The target is a SpoIIAA-like protein from Pseudomonadota.

Target sequence: MPLRVEILHPQKFVHIVAEGPVTLKEMEDHFDTIFLANAMSYAKLFDATRGQPVYDDNDVMTMGARLSAYTATLGSGPLAVVGKDDTIRATFKRFVNISPSTRPAAFFRTEARARAWLAEKANEAKAKPTTADSTT

Starting binder sequence: NEKEEIDGILFTAKFAHDTLKELKNNPSLSGKERSEATTMVIGAFYIIRSLTEKLIEAIEERLRQ

All structures here are predicted, and every change in binding is computed from them rather than measured.

## Variant 1: E4K and E5I

E4K and E5I replace two glutamates near the start of the binder's first helix, both of which only graze target L36. The variant is expected to be a stronger binder than the starting design, and it becomes the parent sequence on which further mutations are made.

K4 now rests against target L36, while I5 still only brushes it. Removing negative charge may also suit this acidic stretch of the target, but neither mutation can be credited alone.

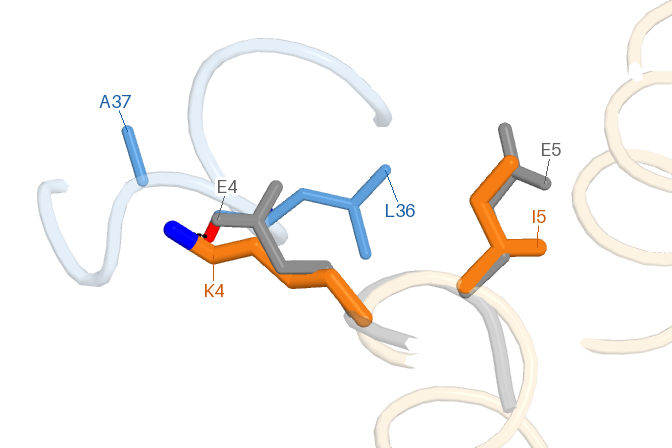
E4K and E5I beside target L36 and A37, with old side chains in gray, new ones in orange and target residues in blue. Throughout, dashed lines are the polar contacts of just the one model drawn; the description keeps to bonds found in a majority of the models.

## Variant 2: M40D and I47D

On the binder's second helix, M40 lies against target S68 and A72, and I47 against target R66 and Y70. Together, M40D and I47D are predicted to be severely damaging, so the parent sequence stays.

The variant has no reliable placement on the target, leaving no new contacts to inspect. A likely cause is that aspartate pays heavily for losing water where a nonpolar side chain sits comfortably.

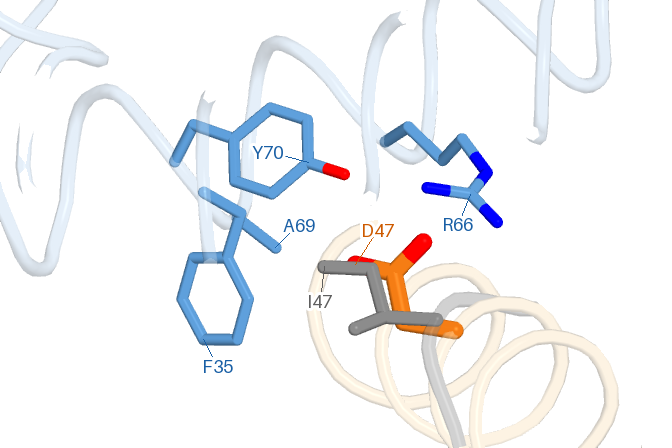
I47D overlaid on the parent's pose, with target F35, R66, A69 and Y70.

## Variant 3: A44I and K54I

A44I enlarges a second-helix residue that skims target A69. K54I replaces a lysine that forms a salt bridge with target D29 and leans on D32. This variant is expected to be a much weaker binder and is set aside.

Its bound position is uncertain. Isoleucine cannot pair with the target's aspartates at position 54, and it may be too bulky at position 44. Either could account for the loss.

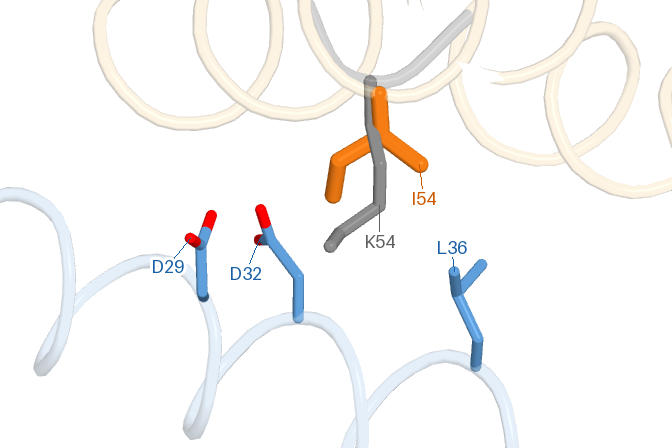
K54I overlaid on the parent's pose, with target D29, D32 and L36.

## Variant 4: I47H and E53K

I47H puts histidine in place of the isoleucine that meets target R66 and Y70, while E53K reverses a charge in glancing contact with target K25. The pair is predicted to be highly damaging and is not kept.

No dependable complex emerges. A polar, flat ring may fit poorly where isoleucine sits, and K53 could repel target K25.

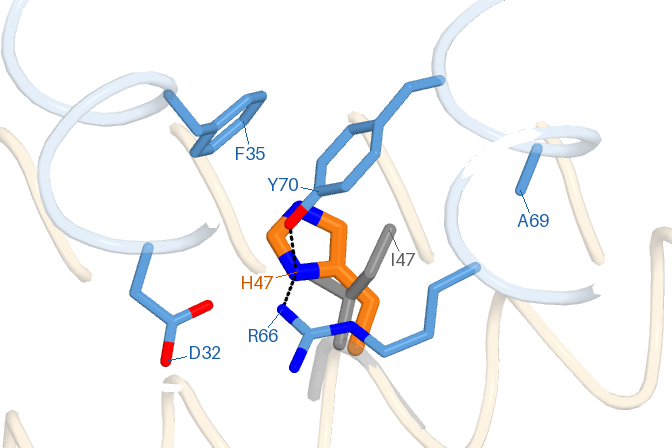
I47H with target D32, F35, R66, A69 and Y70.

## Variant 5: S50D and L51Y

S50D and L51Y alter neighbors on the second helix. S50 hydrogen-bonds to target D32 and R66 and touches E28, while L51 nestles against target D32, F35 and L36. A much weaker binder is expected, and the parent sequence is unchanged.

The prediction does not settle on a binding mode. Aspartate would bring negative charge close to target E28 and D32, and tyrosine may overfill the space that leucine occupies.

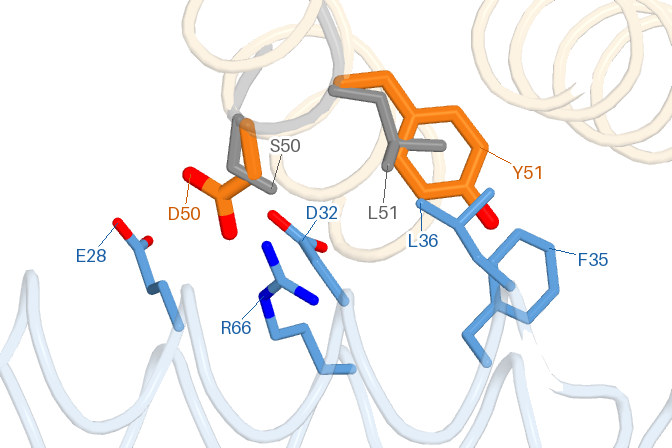
S50D and L51Y overlaid on the parent's pose, with target E28, D32, F35, L36 and R66.

## Variant 6: S50V

S50V changes only the serine that links target D32 and R66. It is predicted to be severely damaging and is dropped.

Although the new contacts are unknown, a single mutation lets us assign the loss to this position. Valine is only modestly larger than serine, but it is branched and has no hydroxyl, so it probably leaves two charged target groups without a hydrogen-bond partner.

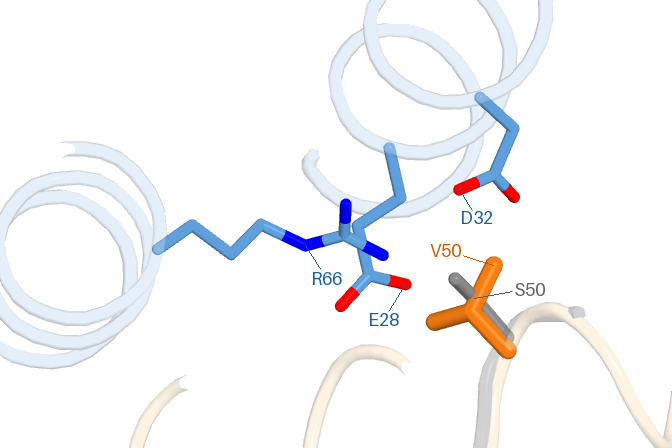
S50V overlaid on the parent's pose, with target E28, D32 and R66.

## Variant 7: F15Y and M40F

F15Y adds a hydroxyl to a first-helix ring that covers target A69, A72 and T73. M40F puts another ring in place of the methionine beside target S68 and A72. The result is expected to be a far weaker binder, so the parent sequence stands.

Y15 keeps only target T73, while F40 spreads over S68, A69, A72 and T73. The two rings may be competing for one patch, though the contacts do not show which mutation is responsible. One residue can gain contacts while the interface as a whole suffers.

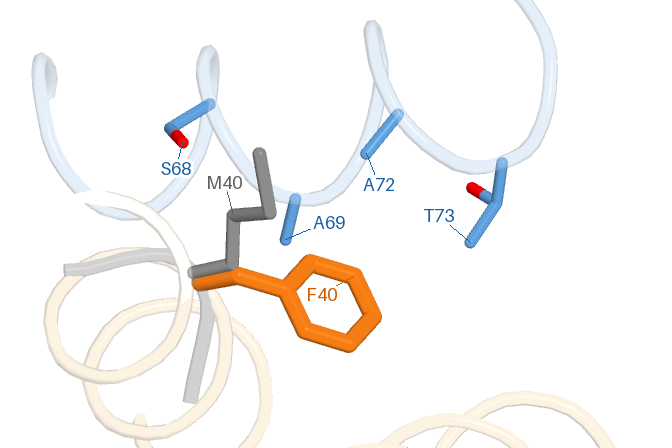
M40F with target S68, A69, A72 and T73.

## Variant 8: S50H

S50H exchanges the hydroxyl that bonds to target D32 and R66 for an imidazole ring. The prediction is that this is very damaging, and it is not carried forward.

The binder can no longer be placed with confidence. Histidine can donate and accept hydrogen bonds, but its polar atoms lie farther from the backbone than serine's, which suggests that geometry matters here as well as polarity.

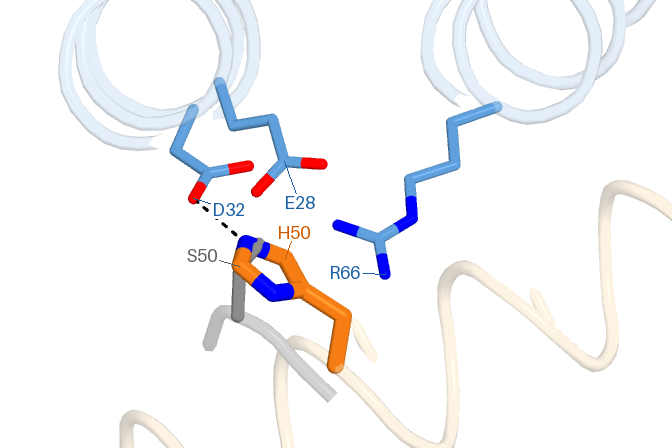
S50H with target E28, D32 and R66.

## Variant 9: Y46S and I47A

Y46S and I47A shorten adjacent side chains in the middle of the second helix. Y46 lies across target T62 and A65, with a backbone hydrogen bond to R66, and I47 contacts target R66 and Y70. Expected to be a much weaker binder, this variant is discarded.

Its arrangement on the target is unresolved. Serine and alanine probably cover too little of the target helix, although their separate effects are unknown.

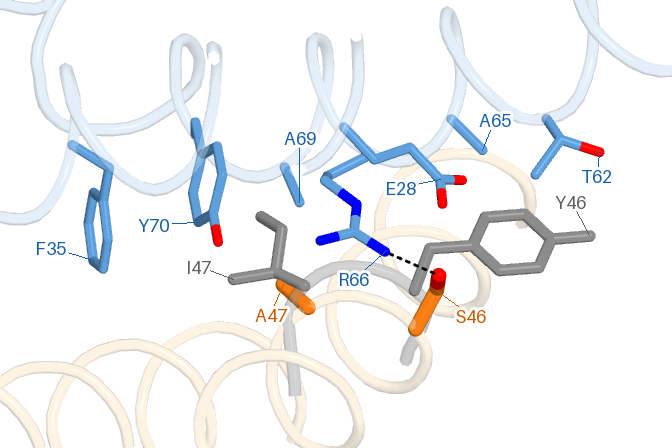
Y46S and I47A with target E28, F35, T62, A65, R66, A69 and Y70.

## Variant 10: I5L and F11N

On the first helix, I5L reshapes a side chain at the fringe of target L36, and F11N replaces a ring seated against target F35, T73 and L74. The combination is predicted to be highly damaging, and the parent sequence is retained.

There is no trustworthy bound structure. F11N is the more plausible cause, since a small amide is a poor match for a largely nonpolar patch, but it is not tested alone.

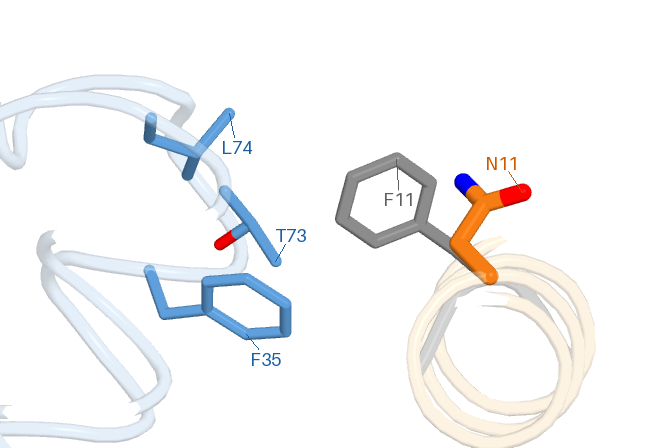
F11N with target F35, T73 and L74.

## Variant 11: M40R and S50M

M40R introduces a positive charge where methionine meets target S68 and A72. S50M places a long, nonpolar side chain where serine bonds to target D32 and R66. The variant is expected to be a far weaker binder and is left behind.

How it would dock is unclear. Losing the serine hydroxyl could be enough, as S50V suggests, so the result says little about arginine at position 40.

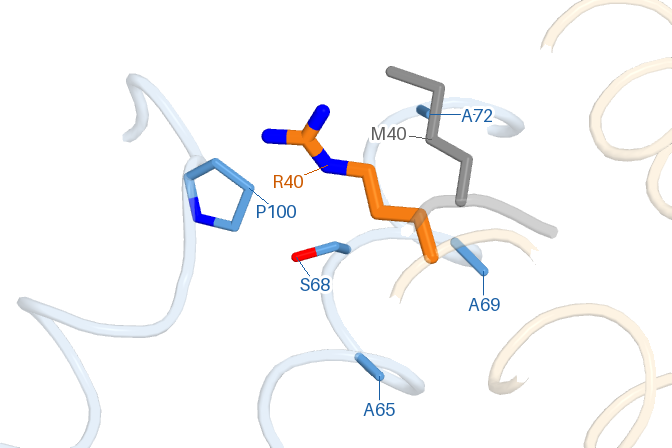
M40R with target A65, S68, A69, A72 and P100.

## Variant 12: G43I

G43I adds a branched side chain at a second-helix glycine that lightly touches target A65, R66 and A69. This mutation is predicted to be severely damaging and is rejected.

No convincing fit is found. The helices probably approach so closely here that isoleucine forces them apart. A residue with little contact can still matter because of the room it leaves.

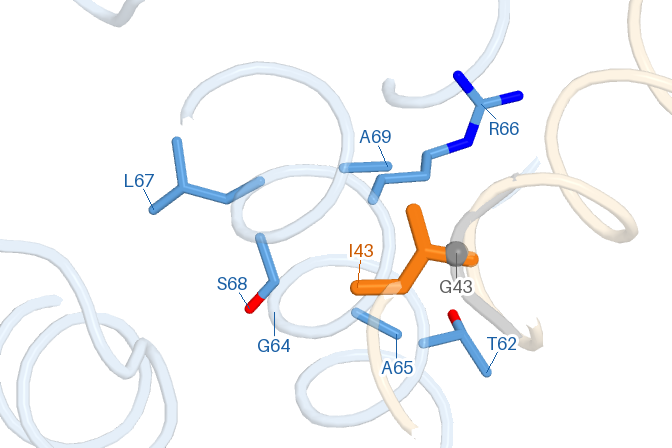
G43I overlaid on the parent's pose, with target T62, G64, A65, R66, L67, S68 and A69.

## Variant 13: M40A

M40A trims the methionine lying against target S68 and A72 to a methyl group. The mutation is predicted to be advantageous and joins E4K and E5I in the parent sequence.

A40 keeps the contact with target S68 and gives up A72, so added contact does not explain the gain. Alanine favors helix formation and has no flexible side chain to immobilize on binding, either of which may help.

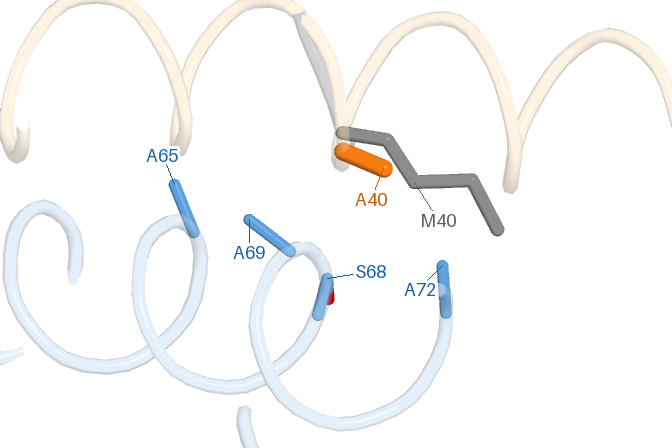
M40A with target A65, S68, A69 and A72.

## Variant 14: S50N

In the new parent sequence, S50 still hydrogen-bonds to target D32 and R66, and S50N swaps its hydroxyl for an amide. A much weaker binder is expected, so serine stays.

N50 hydrogen-bonds to target K25, D29 and D32 and presses against D32. It loses the bond to target R66, which instead gains one to the backbone of binder Y46. Along with S50V and S50H, this suggests that the site favors a compact link between target D32 and R66 over other polar contacts.

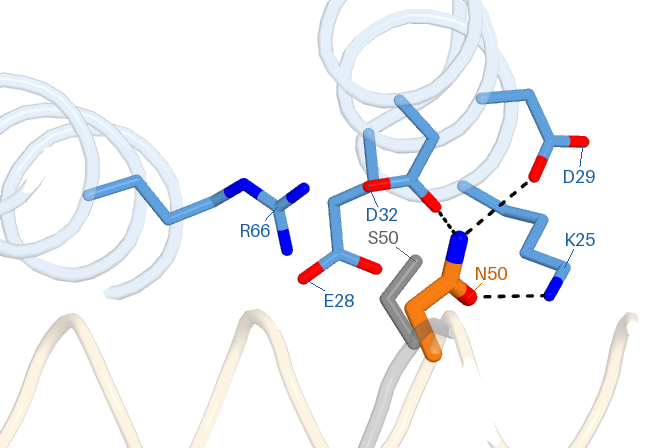
S50N with target K25, E28, D29, D32 and R66.

## Variant 15: T12W and T39F

T12W and T39F replace a threonine on each helix with an aromatic residue. T12 only just reaches target F35, and T39 sits against target A65. The variant is expected to be a stronger binder and becomes the parent sequence.

W12 contacts target F35, A69, Y70 and T73, while F39 covers target M61, G64, A65 and S68. Binder F15 loses its contact with target A69. Burying more nonpolar surface is the likely benefit, though this comparison cannot divide it between the rings.

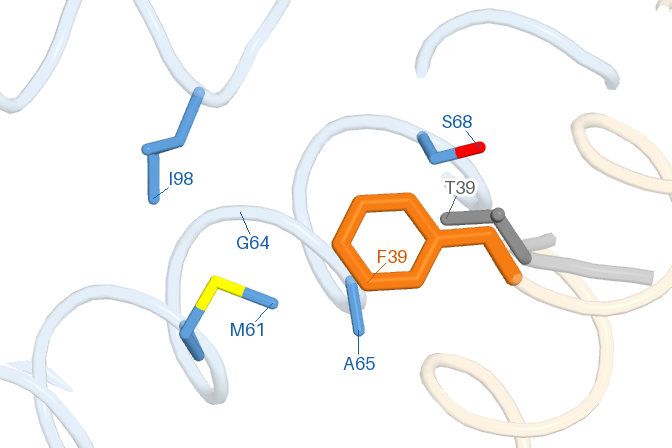
T39F with target M61, G64, A65, S68 and I98.

## Variant 16: F39T and E57A

F39T restores threonine in place of the ring covering target M61, G64, A65 and S68. E57A removes a second-helix glutamate that grazes target K25. The pair is predicted to be tolerated, with binding about unchanged, and the parent sequence is kept.

T39 touches only target A65, A57 has no lasting contact, and binder K54 gains a salt bridge with target D32. This hints that W12 supplies much of the previous gain, although E57A could be offsetting a loss at position 39.

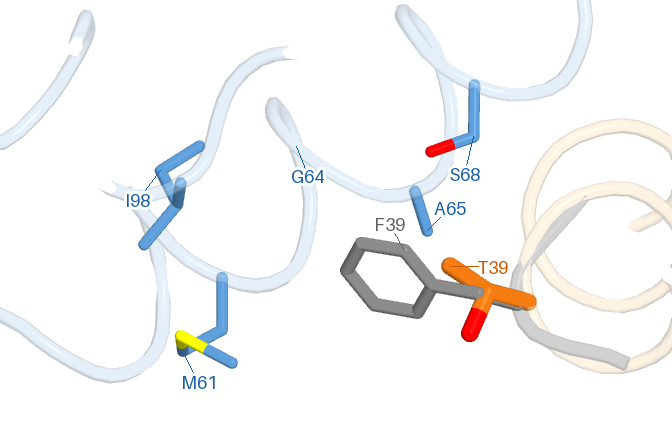
F39T with target M61, G64, A65, S68 and I98.

## Variant 17: A40H and I42Y

A40H and I42Y add rings on the second helix, where A40 meets target S68 and I42 meets target A65. These mutations are predicted to be tolerated but bring no clear gain, and neither is adopted.

H40 reaches target S68 and A72, Y42 only skims target A65, and binder F15 loses target A72. The gains and losses may cancel. Position 40 can apparently accept a ring, so size alone is unlikely to explain the earlier results there.

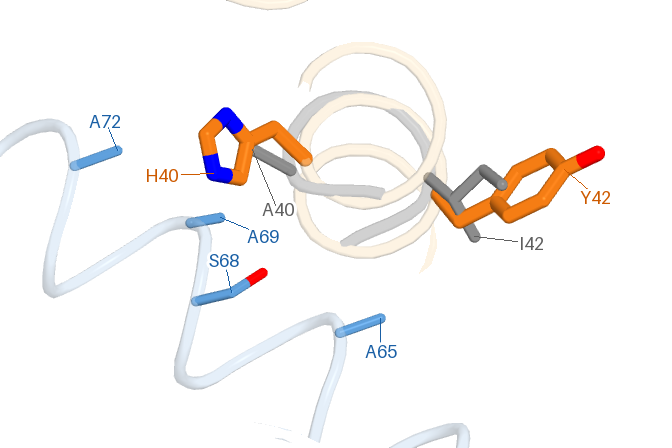
A40H and I42Y with target A65, S68, A69 and A72.

## What the target wants from a binder

The best design is variant 15, which carries E4K, E5I, T12W, T39F and M40A. It is expected to be a much stronger binder than the starting design, and its interface is predicted with confidence.

Final sequence: NEKKIIDGILFWAKFAHDTLKELKNNPSLSGKERSEATFAVIGAFYIIRSLTEKLIEAIEERLRQ

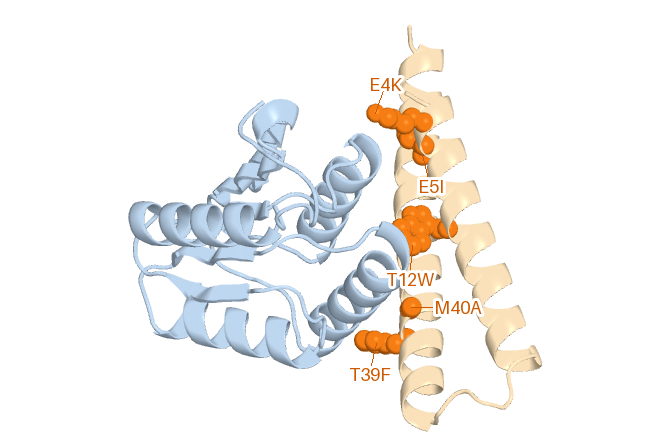
The final complex, with the target in pale blue, the binder in pale orange and side chains that differ from the start as orange spheres.

On the binder's first helix, the predictions favor aromatic side chains, with F11, W12 and F15 covering the target surface formed by F35, A69, Y70, A72, T73 and L74. At the edge, K4 and I5 together are preferred to glutamates, and K4 hydrogen-bonds to the backbone of target L36.

On the second helix, they favor keeping the hydrophobic bulk of Y46, I47 and L51 alongside two small residues: G43, where room seems scarce, and S50, whose hydroxyl links target D32 and R66. The positive charges of R49 and K54 complement the acidic patch of target E28, D29 and D32. Alanine is preferred to methionine at position 40, while the ring at position 39 appears optional.

The clearest changes to avoid are a bulky residue at position 43 and replacement of S50, even by another polar residue. Paired mutations give less certain warnings against polar or shortened side chains at positions 11, 46 and 47, tyrosine at position 51, loss of the charge at position 54, and combining Y15 with F40.